The target is a DUF424 domain-containing protein from Archaea.

Target sequence: MSWFFIKLHTSPNGVVLAVCDAELLGKTIEAEDGLKLEVSEKFYGGEKVDEEELIRLLSEASFSNLLGEKAVKIAIDNGFAHPNSVISFGGVPHLIIMHL

Starting minibinder sequence: MSEVESLKRYLKSALAMARLLLEEAKNTKDPEEREAAIDRIEFFLQLAEFTRERFKNVSEDEFSKRLREELDEVIDELEDVLEQQ

The two are predicted to dock like this:
Amino acid sequence: MSWFFIKLHTSPNGVVLAVCDAELLGKTIEAEDGLKLEVSEKFYGGEKVDEEELIRLLSEASFSNLLGEKAVKIAIDNGFAHPNSVISFGGVPHLIIMHL
Amino acid sequence: MSEVESLKRYLKSALAMARLLLEEAKNTKDPEEREAAIDRIEFFLQLAEFTRERFKNVSEDEFSKRLREELDEVIDELEDVLEQQ
Repeated sequence: MSWFFIKLHTSPNGVVLAVCDAELLGKTIEAEDGLKLEVSEKFYGGEKVDEEELIRLLSEASFSNLLGEKAVKIAIDNGFAHPNSVISFGGVPHLIIMHL
Repeated sequence: MSEVESLKRYLKSALAMARLLLEEAKNTKDPEEREAAIDRIEFFLQLAEFTRERFKNVSEDEFSKRLREELDEVIDELEDVLEQQ
């Protein structure tokens, strides 16, 4: 069973869903050239949800920002994005979806 | 080739999200909503900087050059918002 942290950022222009694999929250990912990406608790740190709830949230969001192998795989497997839209930061997959 | 196309697709989505975040920060008057908008920009700037490094050595075609220019402009705008805070 996989867990995810999600946070909804609601605005007049729609809902931005931030998702990361639960084990990534608050960690620092070291990328090429020694640059470090902090997996921001302010951006991703909200509710802890399972896969079923994540899929439901993805179906309702206007934009999604997904960080982590498990979250990205779920989005691709459920048809929310094409694998060709994924990039990697320090071996960690990242995906931004414009649902419209 | 496949990796380059993935970077281009990702960058198009990233630029769209960055512009949304910038618009929210410019138009939000409520202090709590503005603080949240600034937090999103702070994180997204890290992603944009990483993307700029990854896209730095991509092909020299006109489309790639335009995407790099747009990314630089967006990064400058993101930094400006953060500096004003």

All structures and binding effects described here come from a prediction model, not from laboratory measurement.

## Step 1: Ser13Asn

The Ser13Asn variant is predicted to be a stronger binder than the starting design. In the binder's first helix, Ser13 rests against target Ile96. Asparagine keeps that contact and adds a hydrogen bond to the Ile96 backbone, probably because its longer amide side chain reaches where the serine hydroxyl cannot. This variant becomes the current lead.

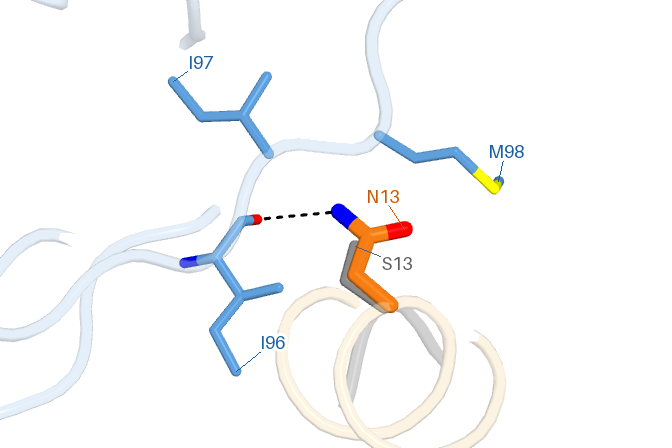
Ser13Asn with target Ile96, Ile97 and Met98, showing the old side chain in gray, the new one in orange and target residues in blue. Here and below, any dashes link polar atoms that lie close in one sampled model; the text counts only contacts that most of the models share.

## Step 2: Arg40Lys

Arg40Lys makes predicted binding no different. From the second helix, Arg40 lies against target His9 and Phe43 and hydrogen-bonds to His9. Lysine preserves the packing without the bond, suggesting that the bond contributes little. The lead keeps arginine.

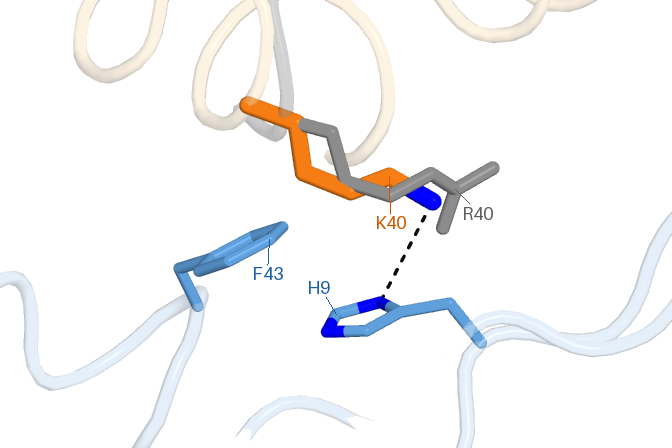
Arg40Lys with target His9 and Phe43.

## Step 3: Arg9Phe

Computed binding strength for Arg9Phe seems level with the current lead. Arg9, in the first helix, leans on target Asn84, whereas phenylalanine only grazes target Ser85. This polar loop seems to offer an aromatic ring little, and the substitution is not retained.

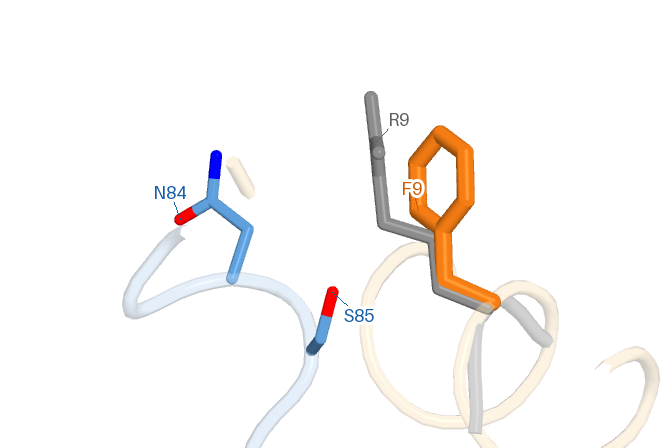
Arg9Phe with target Asn84 and Ser85.

## Step 4: Asp39Ser and Phe43Met

The Asp39Ser/Phe43Met variant is set against the current lead, and its modelled binding is inferior. In the second helix, Ser39 still touches target Lys42 but cannot form the salt bridge that aspartate makes. Met43 meets the same target residues as the phenylalanine: Leu37, Ser40, Phe43 and Tyr44. Loss of the charge pair, the ring or both could be responsible. Neither substitution is kept.

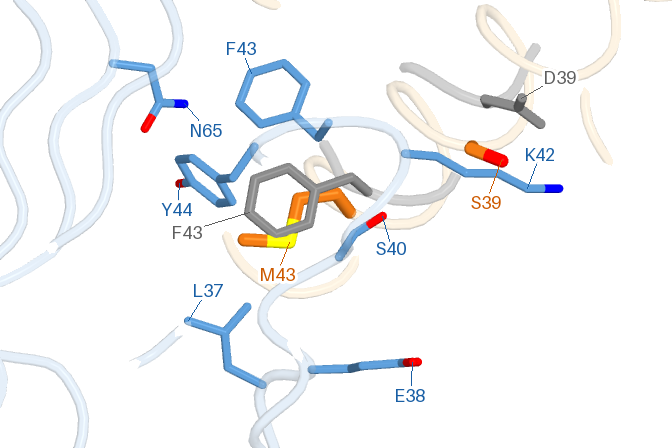
Asp39Ser and Phe43Met with target residues including Leu37, Lys42, Phe43 and Tyr44.

## Step 5: Tyr10Asn

For Tyr10Asn, the model expects binding to fall sharply. Tyr10 projects from the first helix onto target Ile87, His94 and Ile96 and hydrogen-bonds to His94. Asparagine gives up all of this, instead touching target Ser85 and bonding to its backbone. A small polar group apparently cannot replace a ring covering this largely hydrophobic strand surface. Tyrosine stays.

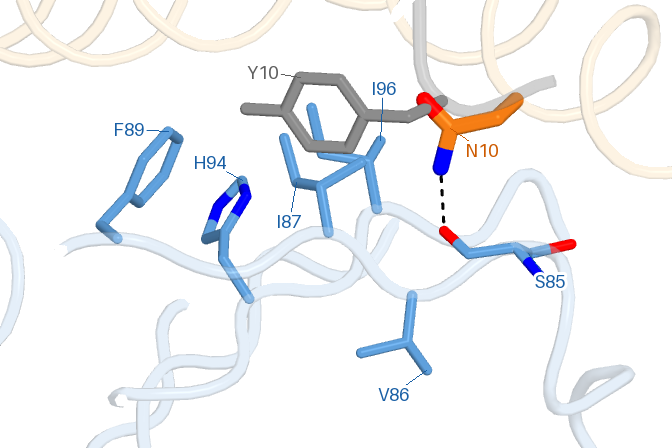
Tyr10Asn with target residues including Ser85, Ile87, His94 and Ile96.

## Step 6: Leu7Phe and Phe43Trp

Together, Leu7Phe and Phe43Trp are predicted to be neutral for binding. Leu7, in the first helix, skims target Ile87, while Phe7 makes no consistent contact. Trp43 retains the phenylalanine's packing partners and adds a hydrogen bond to the backbone of target Glu38. A larger ring seems to fit, although opposing effects of the two substitutions could cancel. The lead is unchanged.

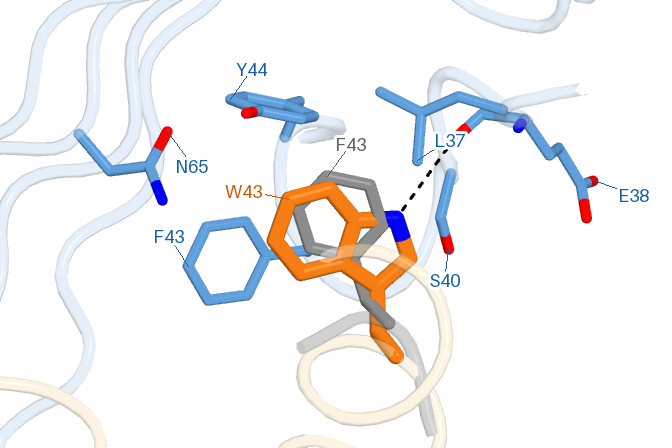
Phe43Trp with target residues including Leu37, Glu38, Phe43 and Tyr44.

## Step 7: Arg9Lys

The Arg9Lys variant is predicted to bind about as well as the current lead. Lysine keeps the positive charge but only brushes target Asn84 and Ser85. As with phenylalanine, loosening the arginine's contact with Asn84 has no evident cost. Arginine is retained.

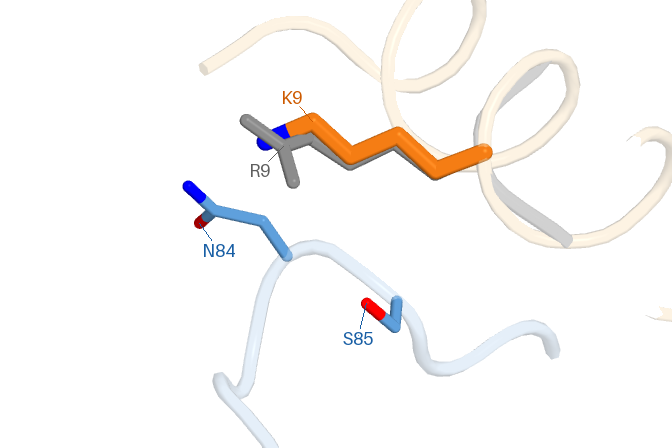
Arg9Lys with target Asn84 and Ser85.

## Step 8: Ser6Val and Phe43Thr

Ser6Val with Phe43Thr makes predicted binding weaker. In the first helix, valine touches target Asn84 but lacks the hydroxyl that bonds Ser6 to that residue's backbone. Thr43 still reaches target Phe43 but loses Leu37, Ser40 and Tyr44. The shrunken packing is a plausible cause, though the lost hydrogen bond may share the blame. Both are discarded.

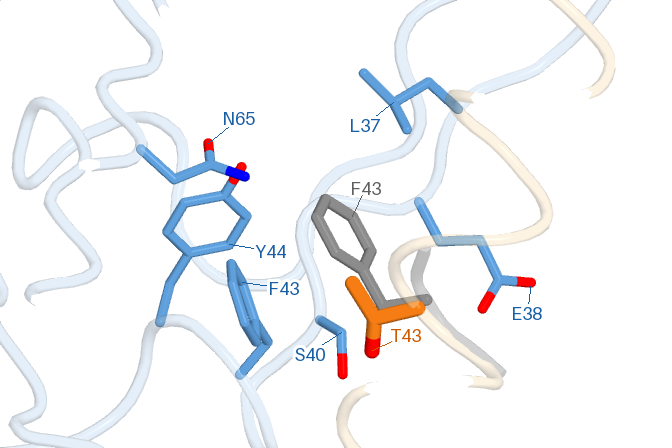
Phe43Thr with target residues including Leu37, Ser40, Phe43 and Tyr44.

## Step 9: Glu24Asp

Modelled binding strength for Glu24Asp seems higher than for the current lead. Glu24, late in the first helix, lies against target Ser11. The shorter aspartate keeps the charge but only lightly contacts target Thr10, Ser11 and Pro12, so the contacts do not explain the gain. The substitution is carried forward.

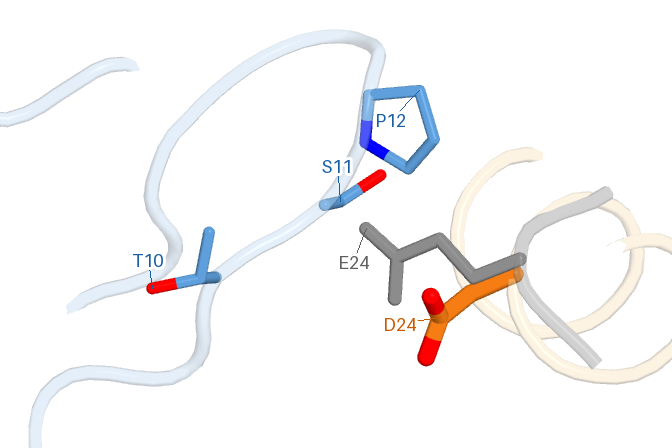
Glu24Asp with target Thr10, Ser11 and Pro12.

## Step 10: Arg9Met

Compared with the current lead, Arg9Met has indistinguishable predicted binding. Methionine keeps the contact with target Asn84 and extends it to Ser85, while binder Asp24 gains hydrogen bonds to target Ser11 and Asn13. Position 9 appears indifferent to charge, having accepted aromatic, basic and aliphatic replacements. The lead stands.

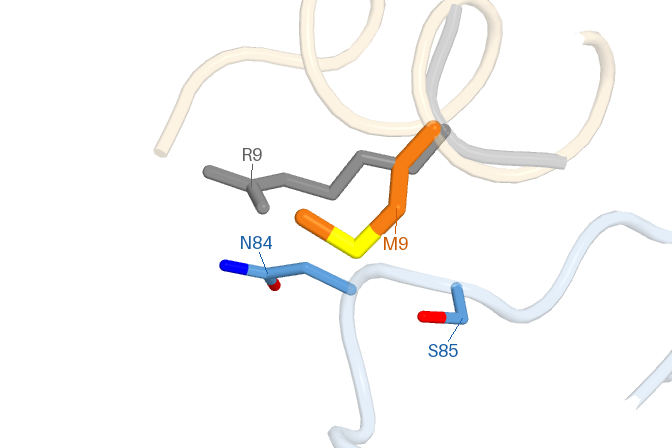
Arg9Met with target Asn84 and Ser85.

## Step 11: Met1Gln and Leu20His

For Met1Gln with Leu20His, the model expects binding to rise. At the binder's N-terminus, glutamine gives up the methionine's contact with target Asn84. In the first helix, His20 keeps the leucine's contacts with target Asn13 and Phe63 and trades Ser11 for Gly14. Nearby, binder Met17 reaches target Phe43, and binder Asp24 hydrogen-bonds to target Ser11. A polar ring may suit this boundary between a loop and an aromatic side chain, but this step does not separate the substitutions. Both enter the lead.

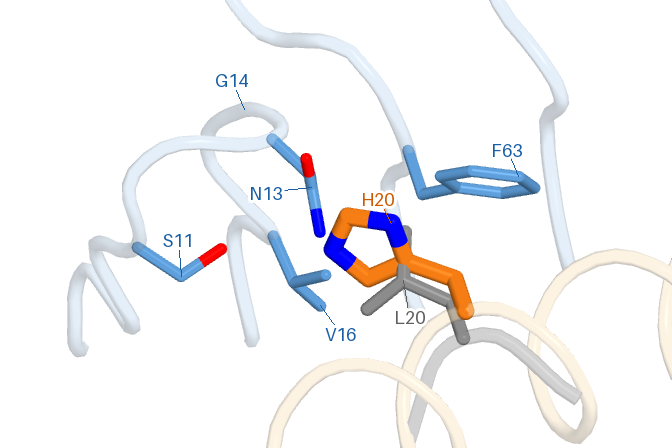
Leu20His with target residues including Ser11, Asn13, Gly14 and Phe63.

## Step 12: Ala14Glu and Glu53Leu

The combination of Ala14Glu and Glu53Leu is predicted to be strongly destabilizing for binding. In the first helix, Ala14 scarcely reaches target Ile96, whereas glutamate presses against it. In the second, Leu53 keeps the contact with target Leu35 and touches target Asp33 without the repulsion expected from Glu53. Elsewhere, binder Met17 loses target Phe43 and Asn65, and binder Phe44 loses target Ile96. A bulkier, charged residue crowding the hydrophobic center is the likelier cause, but neither substitution is tested alone. Neither is kept.

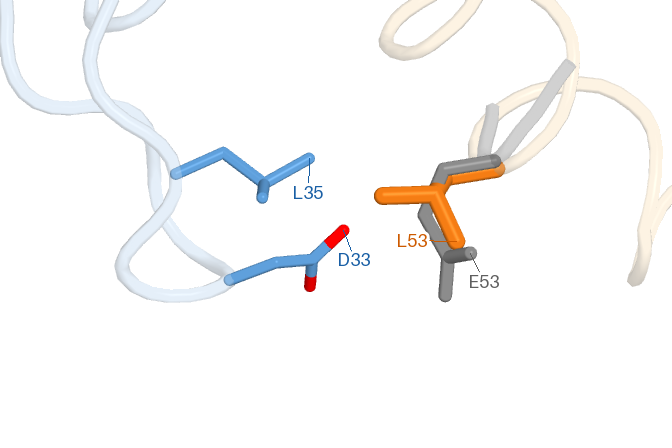
Glu53Leu with target Asp33 and Leu35.

## Step 13: Arg54Lys

Set against the current lead, the Arg54Lys variant is an equivalent binder in the model. Arg54, late in the second helix, hydrogen-bonds to the backbone of target Ser88. Lysine does the same and also lies along target Ile87 and Phe89. Either long basic residue seems adequate, and arginine remains.

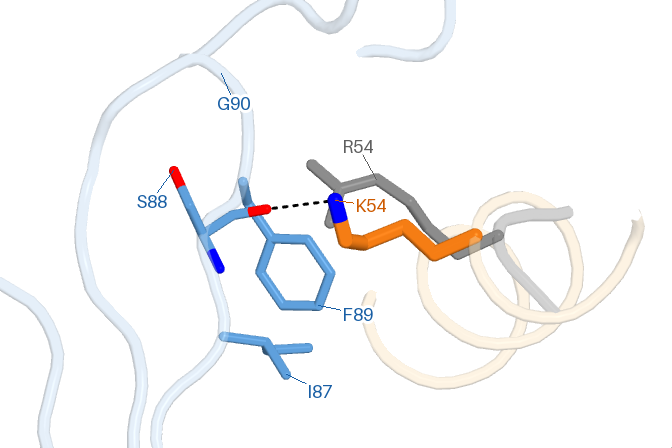
Arg54Lys with target residues including Ile87, Ser88 and Phe89.

## Step 14: Phe43His

Phe43His makes computed binding weaker. Histidine keeps contact with target Leu37, Phe43 and Tyr44 and hydrogen-bonds to Tyr44, but loses Ser40. Binder Met17 also parts from target Phe43, and binder Leu47 from target Phe89. A new salt bridge between binder Arg54 and target Glu32 does not compensate. This single substitution suggests that the site prefers a larger, more hydrophobic ring, and it is dropped.

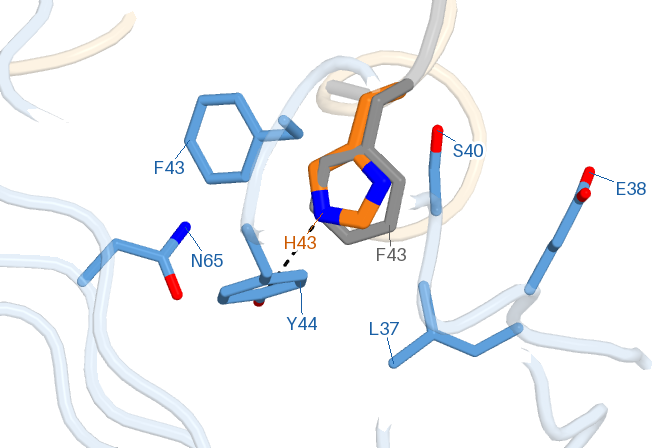
Phe43His with target residues including Leu37, Ser40, Phe43 and Tyr44.

## Step 15: Phe43Tyr

Predicted binding strength for Phe43Tyr seems on a par with the current lead. Tyrosine preserves the packing against target Leu37, Ser40, Phe43 and Tyr44 and adds a hydrogen bond to Tyr44. Since histidine also makes such a bond, ring size and hydrophobicity appear to matter more than the bond. Phenylalanine stays.

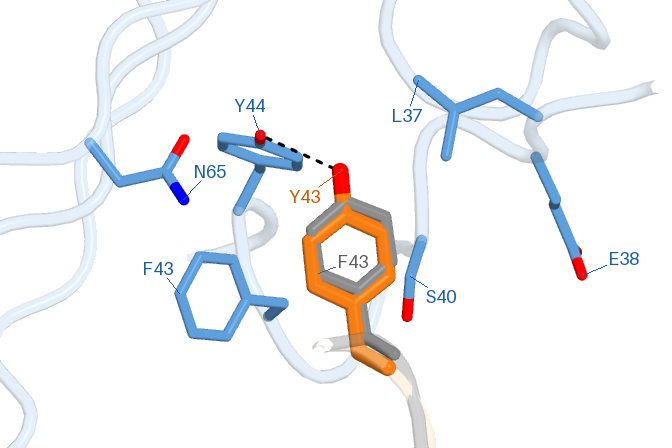
Phe43Tyr with target residues including Leu37, Ser40, Phe43 and Tyr44.

## Step 16: Met17Leu and Phe50Leu

When the Met17Leu/Phe50Leu variant is compared with the current lead, its modelled binding is superior. In the first helix, Leu17 keeps target Val16, Phe63 and Ile96 but no longer reaches target Phe43 or Asn65. In the second, Leu50 keeps target Leu35 and Phe89 and adds Leu37. Binder Tyr10 gains contact with target Phe89 as binder Leu47 loses it. Compact leucines may fit these hydrophobic surfaces more closely, although their separate contributions are unknown. Both are carried forward.

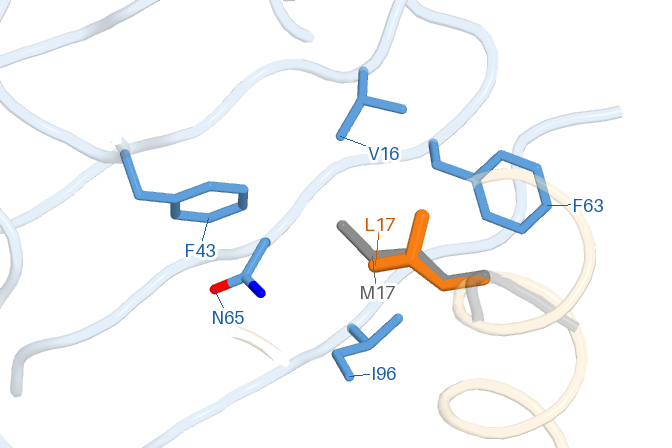
Met17Leu with target Val16, Phe43, Phe63, Asn65 and Ile96.

## Step 17: Gln1Met

For Gln1Met, the model expects binding to hold. The reversion restores contact with target Asn84, which glutamine does not reliably make. Its lack of effect points to Leu20His as the likely source of the gain in step 11. The lead keeps glutamine.

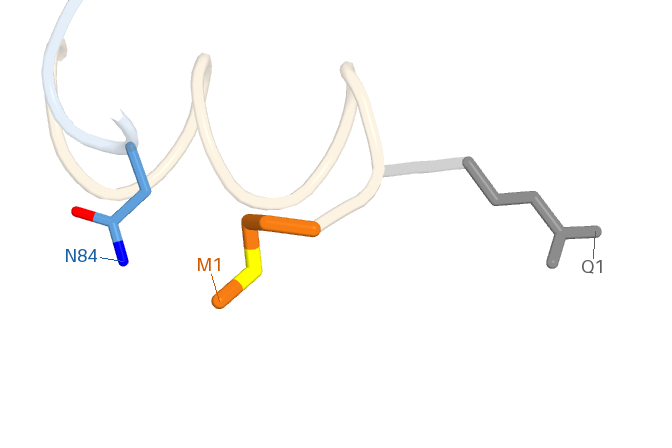
Gln1Met with target Asn84, the old binder superposed on the new pose.

## Step 18: Gln1Met and Arg54Lys

Combining Gln1Met with Arg54Lys is predicted to leave binding about the same. Met1 again touches target Asn84. Lys54 keeps the bond to the target Ser88 backbone, lies along target Ile87 and Phe89, and forms a salt bridge with target Glu32. Meanwhile, target Phe89 exchanges binder Tyr10 for binder Leu47. The added contacts bring no net benefit, consistent with each substitution alone, and neither is adopted.

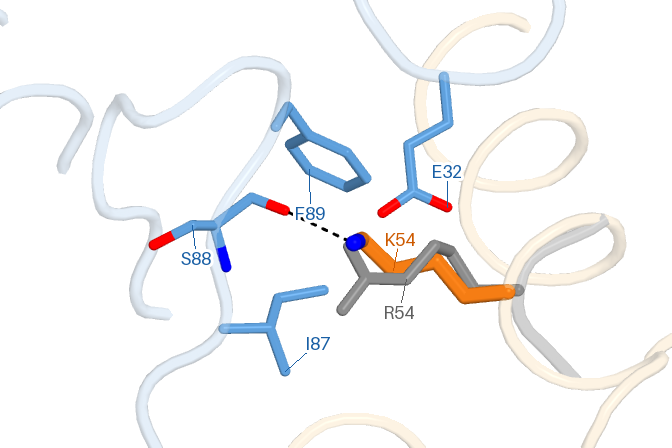
Arg54Lys with target Glu32, Ile87, Ser88 and Phe89.

## Step 19: Asn27Gln

The Asn27Gln variant is predicted to match the current lead as a binder. At the end of the first helix, Asn27 just reaches target Asn13, and the longer glutamine forms a hydrogen bond with it. Such a peripheral bond may gain little over bonding to water. The substitution is not retained.

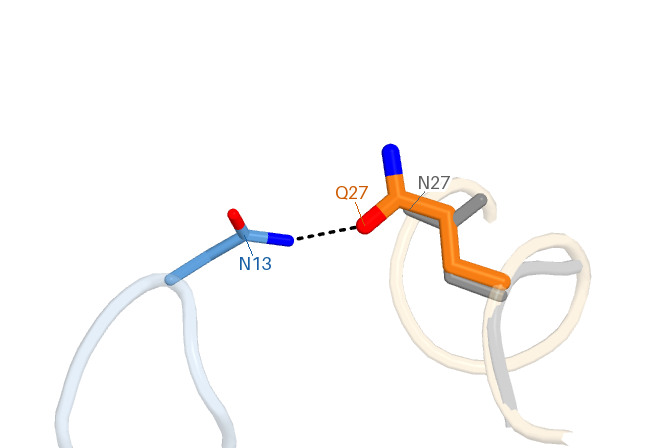
Asn27Gln with target Asn13.

## Final design and target preferences

The best design is the lead from step 16, carrying Met1Gln, Ser13Asn, Met17Leu, Leu20His, Glu24Asp and Phe50Leu. It is predicted to bind far more strongly than the starting design, with a confidently modelled interface.

Final sequence: QSEVESLKRYLKNALALARHLLEDAKNTKDPEEREAAIDRIEFFLQLAELTRERFKNVSEDEFSKRLREELDEVIDELEDVLEQQ

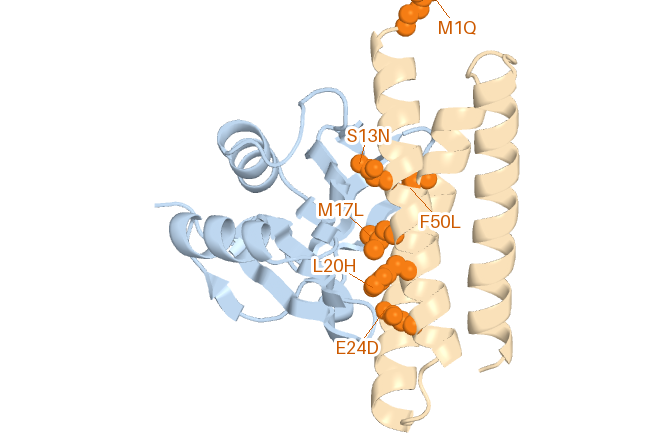
The final complex, with the target in pale blue, the binder in pale orange and side chains that differ from the start as orange spheres.

The predictions favor a hydrophobic interface built around two aromatic binder residues. Tyr10 covers target Ile87, Phe89, His94 and Ile96. Position 43 meets target Leu37, Ser40, Phe43 and Tyr44 and suits phenylalanine or tyrosine, and possibly tryptophan. Leucines at binder positions 17 and 50 are favored as a pair, the first against target Val16, Phe63 and Ile96, the second against target Leu35, Leu37 and Phe89.

Among polar binder residues, the predictions favor Asn13 bonded to the target Ile96 backbone, Asp24 beside target Ser11 and Asn13, and probably His20 between target Asn13 and Phe63. Binder positions 1, 9, 27, 40 and 54 tolerate the replacements tried, and extra contacts there bring no predicted gain.

The predictions argue most clearly against a small polar residue at binder position 10 and histidine at 43. On the less certain evidence of paired substitutions, they also argue against a nonaromatic residue at 43, glutamate at 14 (tested only with Leu53), and removing the binder's Ser6 hydrogen bond or Asp39 salt bridge.